# Reading a minibinder interface on biotin carboxyl carrier protein

The surface covered by this binder had two parts. One was a helical stretch near the target's N-terminus, where a row of hydrophobic side chains ran between charged and polar ones. The other was a patch of strands and loops bearing methionines, leucines and glutamates. The target was the biotin carboxyl carrier protein of acetyl-CoA carboxylase from Exiguobacterium, and the binder was an 80-residue design with three helices.

Target sequence: MKIDQLKQVLEMLDQSNVNELSLETDTYKLKLKKQGDGVVVSQHDAVAAAPVQQKVVETAQKPAVVPEVMEEKDDTVTINALMVGTFYSRANPEKPAFVKVGDQIEVGQVVCILEAMKLFNNLNSEIAGTVVEILVADGDLVEFGQPLFRIRP

Starting binder: SNYYEEAALREFYKELAAKFERKLENVRGNLRAIAATLKKILDELGDIIEKFEDEELKQKIIKIAFKASGEAEEKIRAQQ

Modelled complex:
């Protein structure tokens, strides 16, 4: 019944995730599994992920943000993503955006869509105010808690 | 009304949250990779439940999945 369906979901998800993990690293693992089993040198190419240094350094990104925020007399608040997903400012490409900079919005007003789990989830504002800035663009992957809109109440 | 259903949903939440946490361990400290990993798992879950006829169960699974993913992300960030 429902309990069986929940267990089935977890089991299917385990199988899928294991396969994907294996695919992402299996190219290297497959070579080693046949020979030594358990020795996964391929993970060593974490160094090949040396590009990881893209975080580099850049710019000490943090500091730049802080000074601007501290200095500005900012009476704005943000509407944050309540879930990870892909951001869309409109219901479909042929419709106008739900909101634009300068619009007055009300509590409960739909301001964007976040797409995940093959579902298009409306995000409703919990605050009323004027849209000062839209902080992301269509197609951007956003994470839980990420600011999306800056609102002046 | 359905004590056993609620217990099963609670266990599902725990197992799902643990799965998110395990998958995020290798990407700790990389916000973009964290989001991508969570989105990938959530999309797989959506594929699995897409064919469910019980819409109420689907909605509960969806709510639990989003909550568990957020909790796992918070835990990973707090471990910094």
């Amino acid at each position: 019944m429902k309990i069986d369906q929940l267990k089935q979901v977890l089991e299917m998800l385990d199988q899928s995730n294991v396969n994907e993990l294996s695919l992402e690293t299996d190219t290297y693992k497959l070579k080693l599994k046949k020979q030594g089993d358990g020795v996964v040198v391929s993970q060593h190419d974490a160094v090949a992920a040396a590009p990881v240094q893209q975080k580099v350094v850049e710019t000490a990104q943090k500091p730049a943000v802080v000074p601007e925020v501290m200095e500005e007399k900012d009476d704005t608040v943000t509407i944050n993503a309540l879930m990870v997903g892909t951001f869309y400012s409109r219901a479909n490409p042929e419709k106008p955006a739900f909101v634009k900079v300068g619009d007055q919005i009300e509590v409960g007003q739909v301001v964007c869509i976040l797409e995940a789990m093959k579902l298009f989830n409306n995000l409703n504002s919990e605050i009323a105010g004027t849209v000062v800035e839209i902080l992301v663009a269509d197609g951007d992957l956003v994470e839980f808690g990420q600011p999306l809109f800056r609102i002046r109440p | 009304s359905n004590y056993y259903e609620e217990a099963a949903l609670r266990e599902f939440y725990k197992e799902l949250a643990a799965k998110f946490e395990r998958k995020l361990e290798n990407v700790r400290g990389n916000l973009r990779a964290i989001a991508a990993t969570l989105k990938k798992i959530l999309d797989e879950l959506g594929d699995i439940i897409e064919k469910f006829e019980d819409e109420e169960l689907k909605q509960k699974i969806i709510k639990i999945a989003f909550k568990a993913s957020g909790e796992a992300e918070e835990k990973i960030r707090a471990q910094q």

All structures and outcomes described here were computed by structure prediction, and binding was never measured. Each step changed the baseline, meaning the best design up to that point.

## 1. E15G

E15G, in helix 1, left predicted binding essentially unchanged. The binder's Glu15 had rested against the target's Leu10, which glycine hardly reached, and the salt bridge from binder Glu5 to target Lys2 also disappeared. Neither contact seemed to count for much, and the starting design remained the baseline.

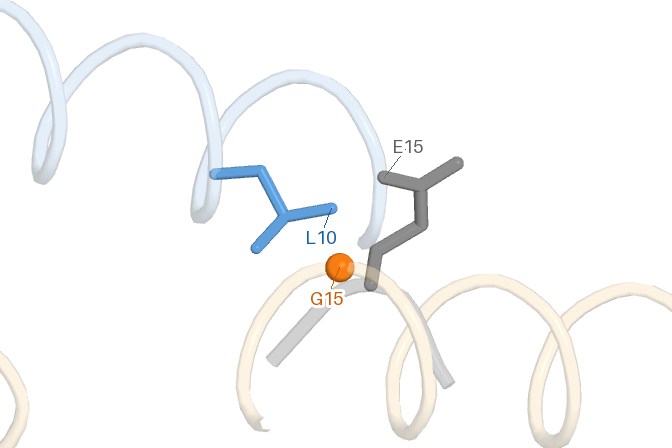
E15G is shown beside target Leu10, with the old side chain in gray, the new one in orange and the target in blue. Throughout, dashed lines are the polar contacts of just the one model drawn; the text follows the consensus of the predictions, so the two can differ.

## 2. K19R and L57A

Together, K19R and L57A had a neutral predicted effect and were not kept. In helix 1, arginine preserved lysine's salt bridge to target Asp14 and its packing against Leu13, while also reaching Leu10. In helix 3, alanine touched target Met1, whereas leucine had covered Lys2 and Gln5. Both changes may have been harmless, or their effects may have cancelled.

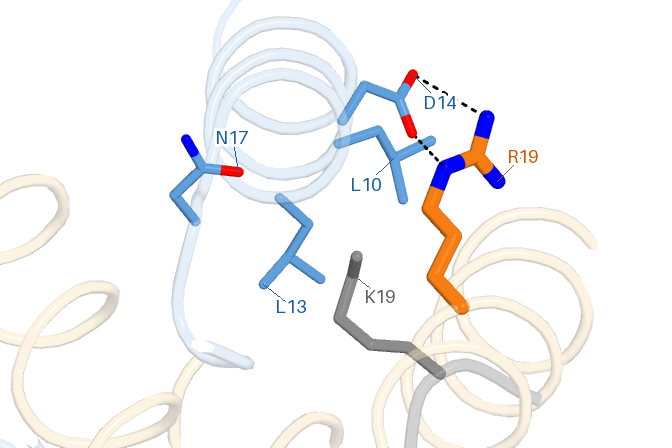
K19R is shown with target Leu10, Leu13, Asp14 and Asn17.

## 3. A65K

A65K was predicted to weaken binding greatly and was dropped. The small Ala65 of helix 3 had sat against target Met117. The variant could not be placed reliably on the target, so its contacts were unknown, but a long, charged side chain probably fitted poorly into this close hydrophobic contact.

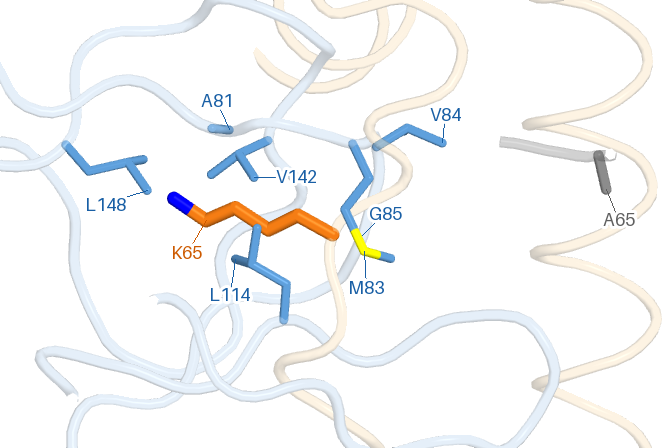
A65K is overlaid on the earlier pose, with target Ala81, Met83, Val84, Gly85, Leu114, Val142 and Leu148.

## 4. F12L and G46W

The variant carrying F12L and G46W was expected to be a much weaker binder and was set aside. Phe12 in helix 1 had spanned target Leu6, Val9 and Leu10, while Gly46 in helix 2 lay just within reach of target Met117. No dependable model of the new complex emerged. Leucine may have covered too little of the hydrophobic row, or tryptophan may have lacked room.

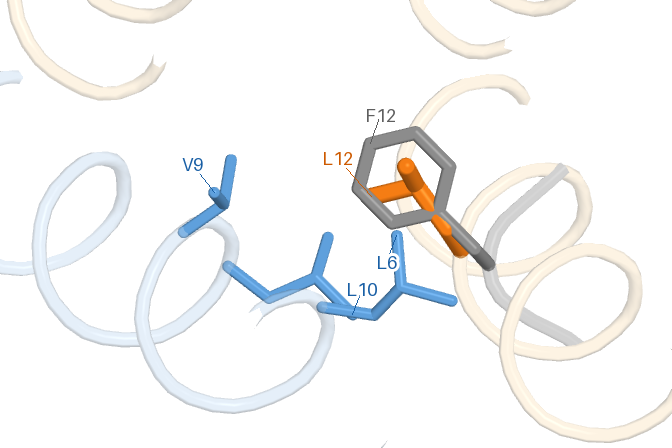
F12L is overlaid on the earlier pose beside target Leu6, Val9 and Leu10.

## 5. I61V

I61V made no appreciable difference to predicted binding, and the baseline stood. Ile61 in helix 3 had packed against target Leu6, which valine, one carbon smaller, only grazed. Other contacts rearranged, with binder Leu16 now meeting target Leu10, and this may have offset the loss.

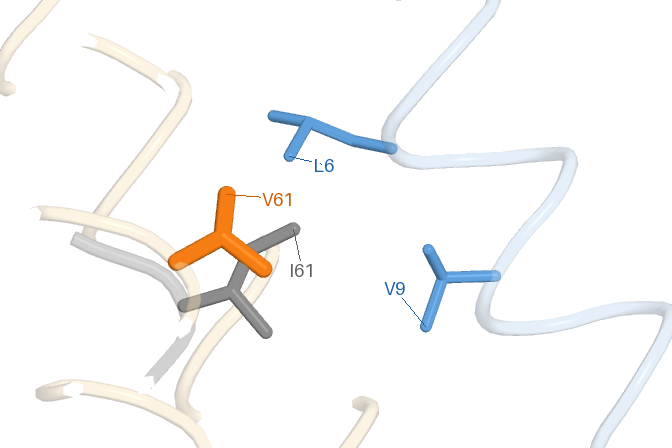
I61V is shown with target Leu6 and Val9.

## 6. G46R and D54F

The predicted effect of G46R with D54F was strongly negative, and neither was retained. Binder Asp54, in a loop, had formed a salt bridge with target Lys2 that phenylalanine could not supply. The new arrangement was too uncertain to interpret. As in step 4, a large residue had replaced Gly46 beside target Met117, which suggested crowding, although position 46 was never changed alone.

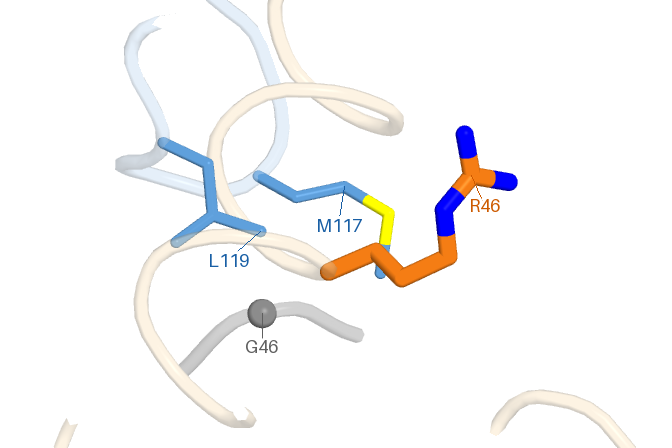
G46R is overlaid on the earlier pose near target Met117 and Leu119.

## 7. A36I and E44K

A36I and E44K, both in helix 2, were predicted to improve binding, and both entered the baseline. Binder Glu44 had held a negative charge near target Glu20, whereas lysine removed that pairing and lay against Ser16. Position 36 only brushed target Leu141 before and after, and binder Leu45 moved from target Met117 to Leu13. Relief of charge repulsion was a plausible explanation, though the two changes were not separated.

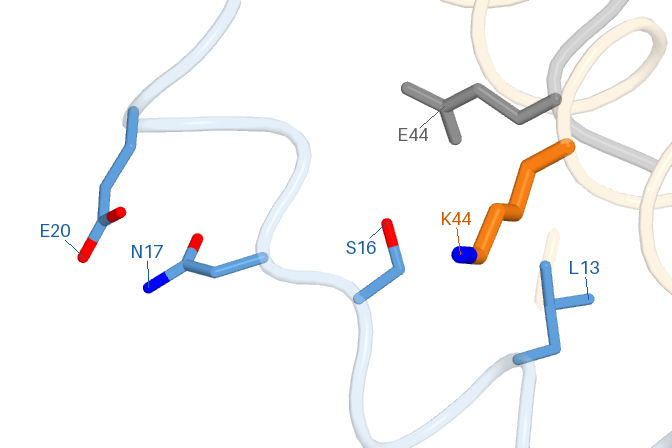
E44K is shown with target Leu13, Ser16, Asn17 and Glu20.

## 8. L31R and E74L

L31R and E74L were predicted to strengthen binding greatly, and the pair was carried forward. In helix 2, Leu31 had scarcely reached target Glu143, but arginine packed against it and formed a salt bridge. In helix 3, leucine settled against target Phe144, which Glu74 had only skimmed.

The binder also shifted, allowing its Arg32 and Glu73 to hydrogen-bond to the backbone of target Leu141 and Phe144, respectively. Each new side chain suited its neighbor, positive charge against negative and hydrocarbon against an aromatic ring, so both could have contributed.

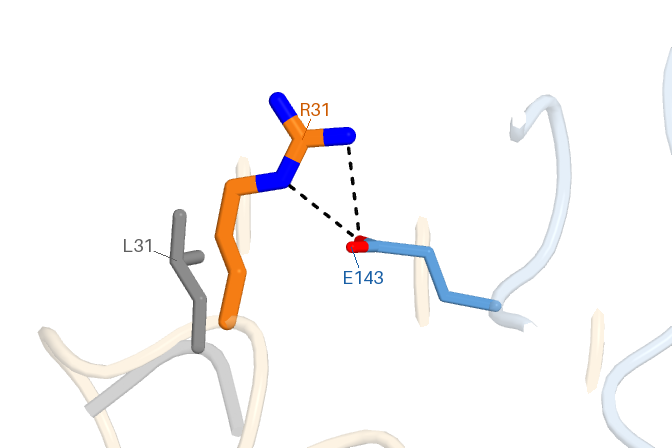
L31R is shown beside target Glu143.

## 9. R32W and F52S

Combining R32W with F52S was predicted to impair binding, so the baseline was retained. Tryptophan in helix 2 lay against target Leu141 but gave up arginine's backbone hydrogen bond. In the binder's loop, Phe52 had covered target Gln5 and Val9, whereas serine kept only a faint contact with Gln5. Either loss could have explained the result.

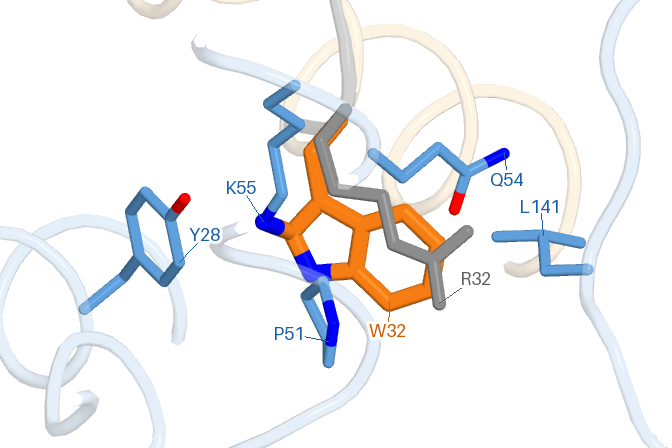
R32W is shown with target Tyr28, Pro51, Gln54, Lys55 and Leu141, with the old binder overlaid on the new pose.

## 10. L74G

L74G had a negative predicted effect, and leucine stayed. Binder Leu74 had packed against target Phe144, while glycine made no lasting contact with the target. This single change supported a role for the leucine, though glycine's flexibility may also have destabilized helix 3.

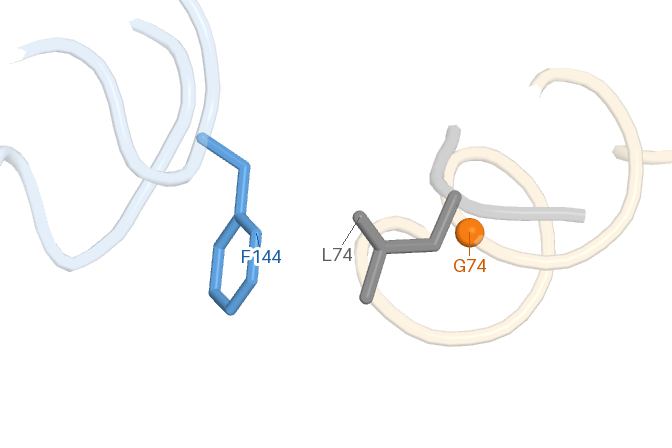
L74G is shown beside target Phe144.

## 11. N26K

With N26K, the design was expected to bind about as well as the baseline, and the change was not adopted. Neither asparagine nor lysine at this helix 1 position engaged the target consistently, so the added charge apparently had no partner.

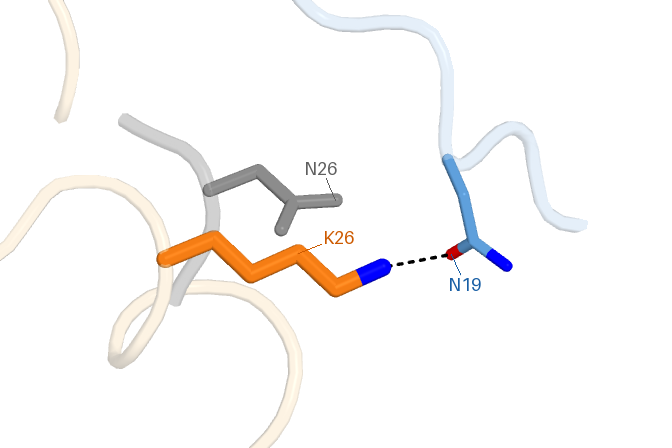
N26K is shown with target Asn19.

## 12. K44A and R77L

K44A with R77L was predicted to weaken binding and was rejected. In the current baseline, binder Lys44 formed a salt bridge with target Glu20, and Arg77 in helix 3 paired with target Glu143 while hydrogen-bonding to the Phe144 backbone. Alanine merely grazed target Leu13, and leucine found no stable contact. Removing positive partners from these glutamates probably mattered, though each change's share was unknown.

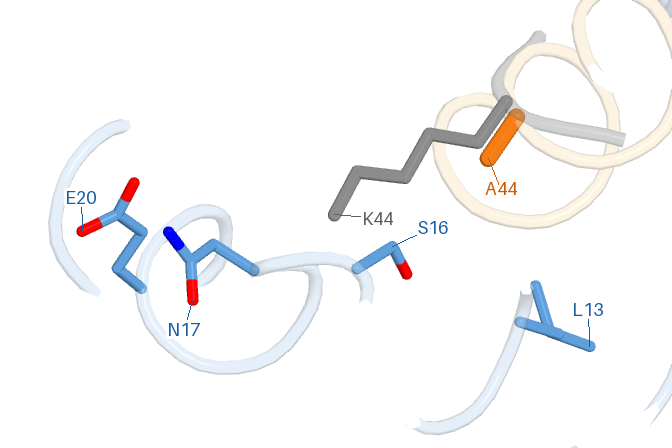
K44A is shown with target Leu13, Ser16, Asn17 and Glu20.

## 13. D47Q

The predicted effect of D47Q was neutral, and aspartate was kept. Asp47 in helix 2 had formed a salt bridge with target Lys118, and glutamine packed against that lysine instead. Salt bridges can contribute little when water competes for both charges, which may have applied here.

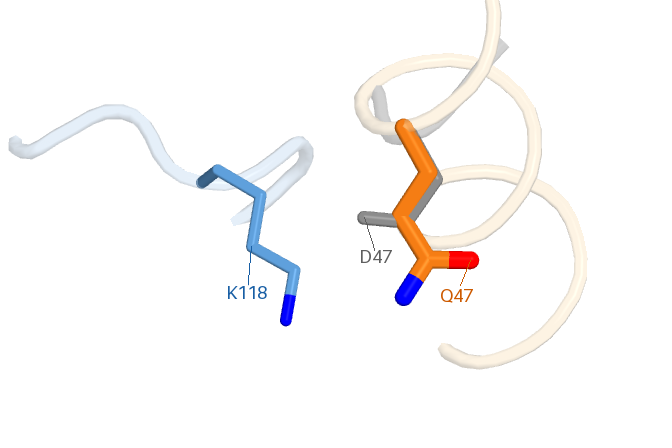
D47Q is shown beside target Lys118, with the old binder overlaid on the new pose.

## 14. D43F and F66V

D43F and F66V left predicted binding about level and were not carried forward. In helix 2, Asp43 had hydrogen-bonded to the backbone of target Met117 while sitting near the like-charged Glu115. Phenylalanine exchanged both for packing against Lys118. In helix 3, Phe66 had touched target Met83, Ala116, Met117 and Asn121, but valine retained only Met83. The binder shifted, and new contacts, including a hydrogen bond from its Lys39 to target Thr86, may have compensated.

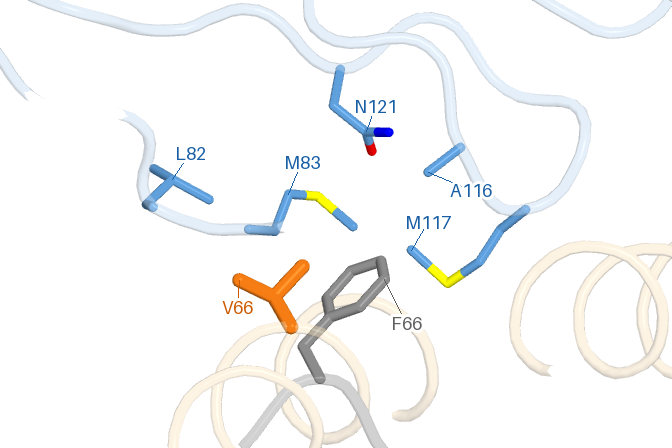
F66V is shown with target Leu82, Met83, Ala116, Met117 and Asn121.

## 15. I62T and F66N

I62T with F66N was predicted neither to improve nor to impair binding, so the baseline held. In helix 3, threonine preserved isoleucine's contacts with target Met117 and Leu119, while asparagine, like valine before it, kept only target Met83. The contacts did not explain why so much lost packing was tolerated.

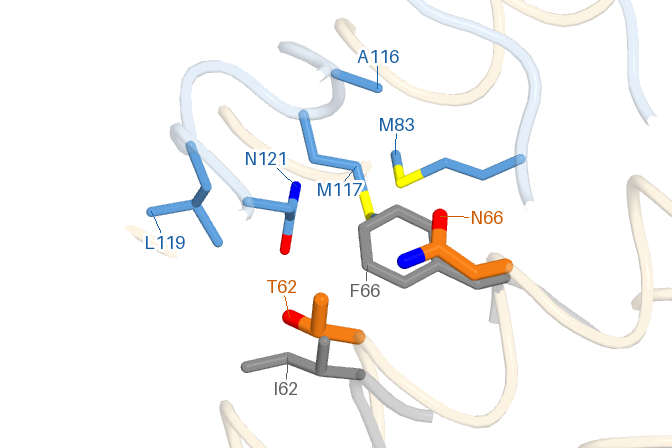
F66N and I62T are shown with target Met83, Ala116, Met117, Leu119 and Asn121.

## 16. L38A

The L38A variant was expected to be a stronger binder and became the baseline. Both leucine and alanine at this helix 2 position made only marginal contact with target Val84. Elsewhere, binder Glu73 gained packing against Val84 and no longer sat close to the like-charged target Glu143, which binder Arg77 now packed against. The benefit therefore seemed indirect, perhaps because a smaller side chain let helix 3 settle more favorably.

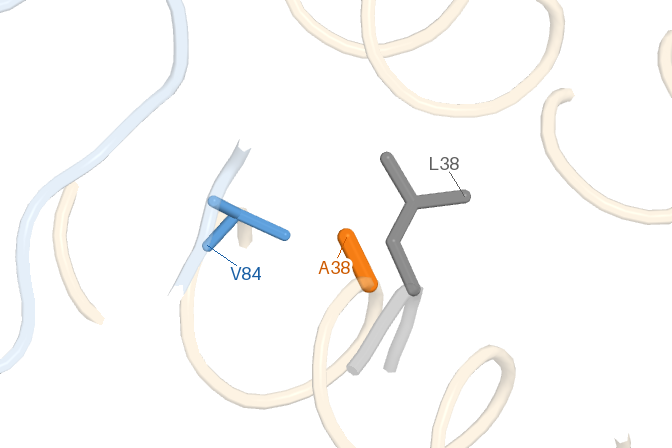
L38A is shown beside target Val84.

## 17. K40H and R77Y

K40H and R77Y together had a negative predicted effect and were discarded. In helix 2, histidine replaced lysine's salt bridge to target Glu24 with packing against Leu21. Tyrosine only brushed target Glu143 and Phe144, losing the salt bridge and backbone hydrogen bond of binder Arg77. Binder Glu73 also lost its hydrogen bond to Phe144. As in step 12, lost charge pairing was a likely cause, but Arg77 was again not tested alone.

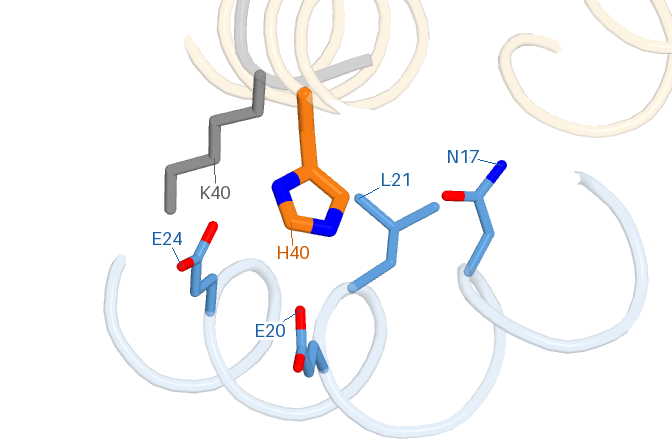
K40H is shown with target Asn17, Glu20, Leu21 and Glu24.

## 18. K67E

K67E did not appreciably alter predicted binding and was left out. Neither residue at this helix 3 position made a persistent contact with the target, which probably explained why even a charge reversal was tolerated.

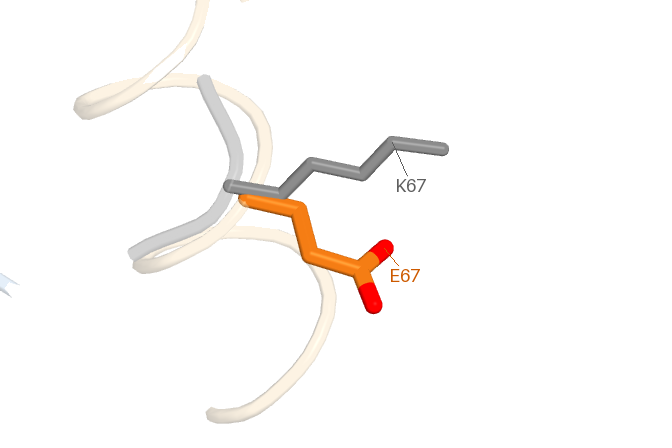
K67E is shown with no target residue near enough to be drawn.

## The best design and what the predictions favored

The best design came from step 16. It carried L31R, A36I, L38A, E44K and E74L, had a confidently modelled interface, and was expected to be a much stronger binder than the start.

Final binder: SNYYEEAALREFYKELAAKFERKLENVRGNRRAIAITAKKILDKLGDIIEKFEDEELKQKIIKIAFKASGEAELKIRAQQ

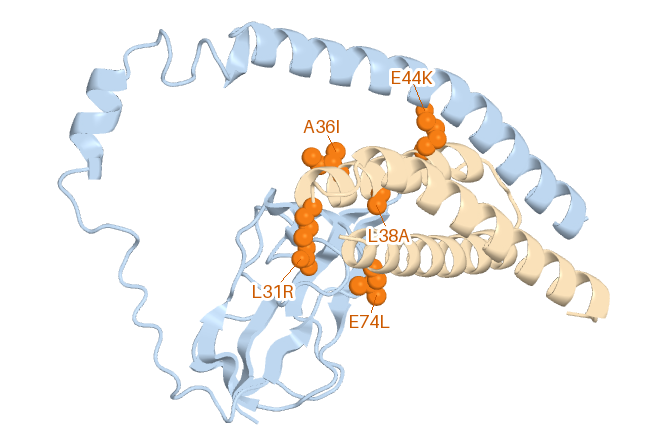
The whole final complex is shown with the target in pale blue, the binder in pale orange and the side chains that differ from the start as orange spheres.

The predictions favored positive side chains facing the target's glutamates: binder Arg31 and Arg77 at Glu143, Lys44 at Glu20, and Lys40 at Glu24. That evidence came entirely from paired changes, so it supported the pattern more firmly than any one residue. Binder Lys39 also paired with target Glu115 but was never varied.

They also favored hydrophobic cover for the target's nonpolar side chains. The clearest case was binder Leu74 against target Phe144, while paired changes pointed to binder Phe12 and Phe52 along the target's N-terminal helix. Small residues were preferred at binder positions 38 and 65, and probably at 46. Positions 15, 26, 47, 61, 66 and 67 tolerated the replacements tried, even though Phe66 made extensive contacts.

The features to avoid, according to the predictions, were long or charged side chains at binder positions 65 and probably 46 beside target Met117, a negative charge facing target Glu20, and the loss of the binder's partners for target Glu143 and Phe144.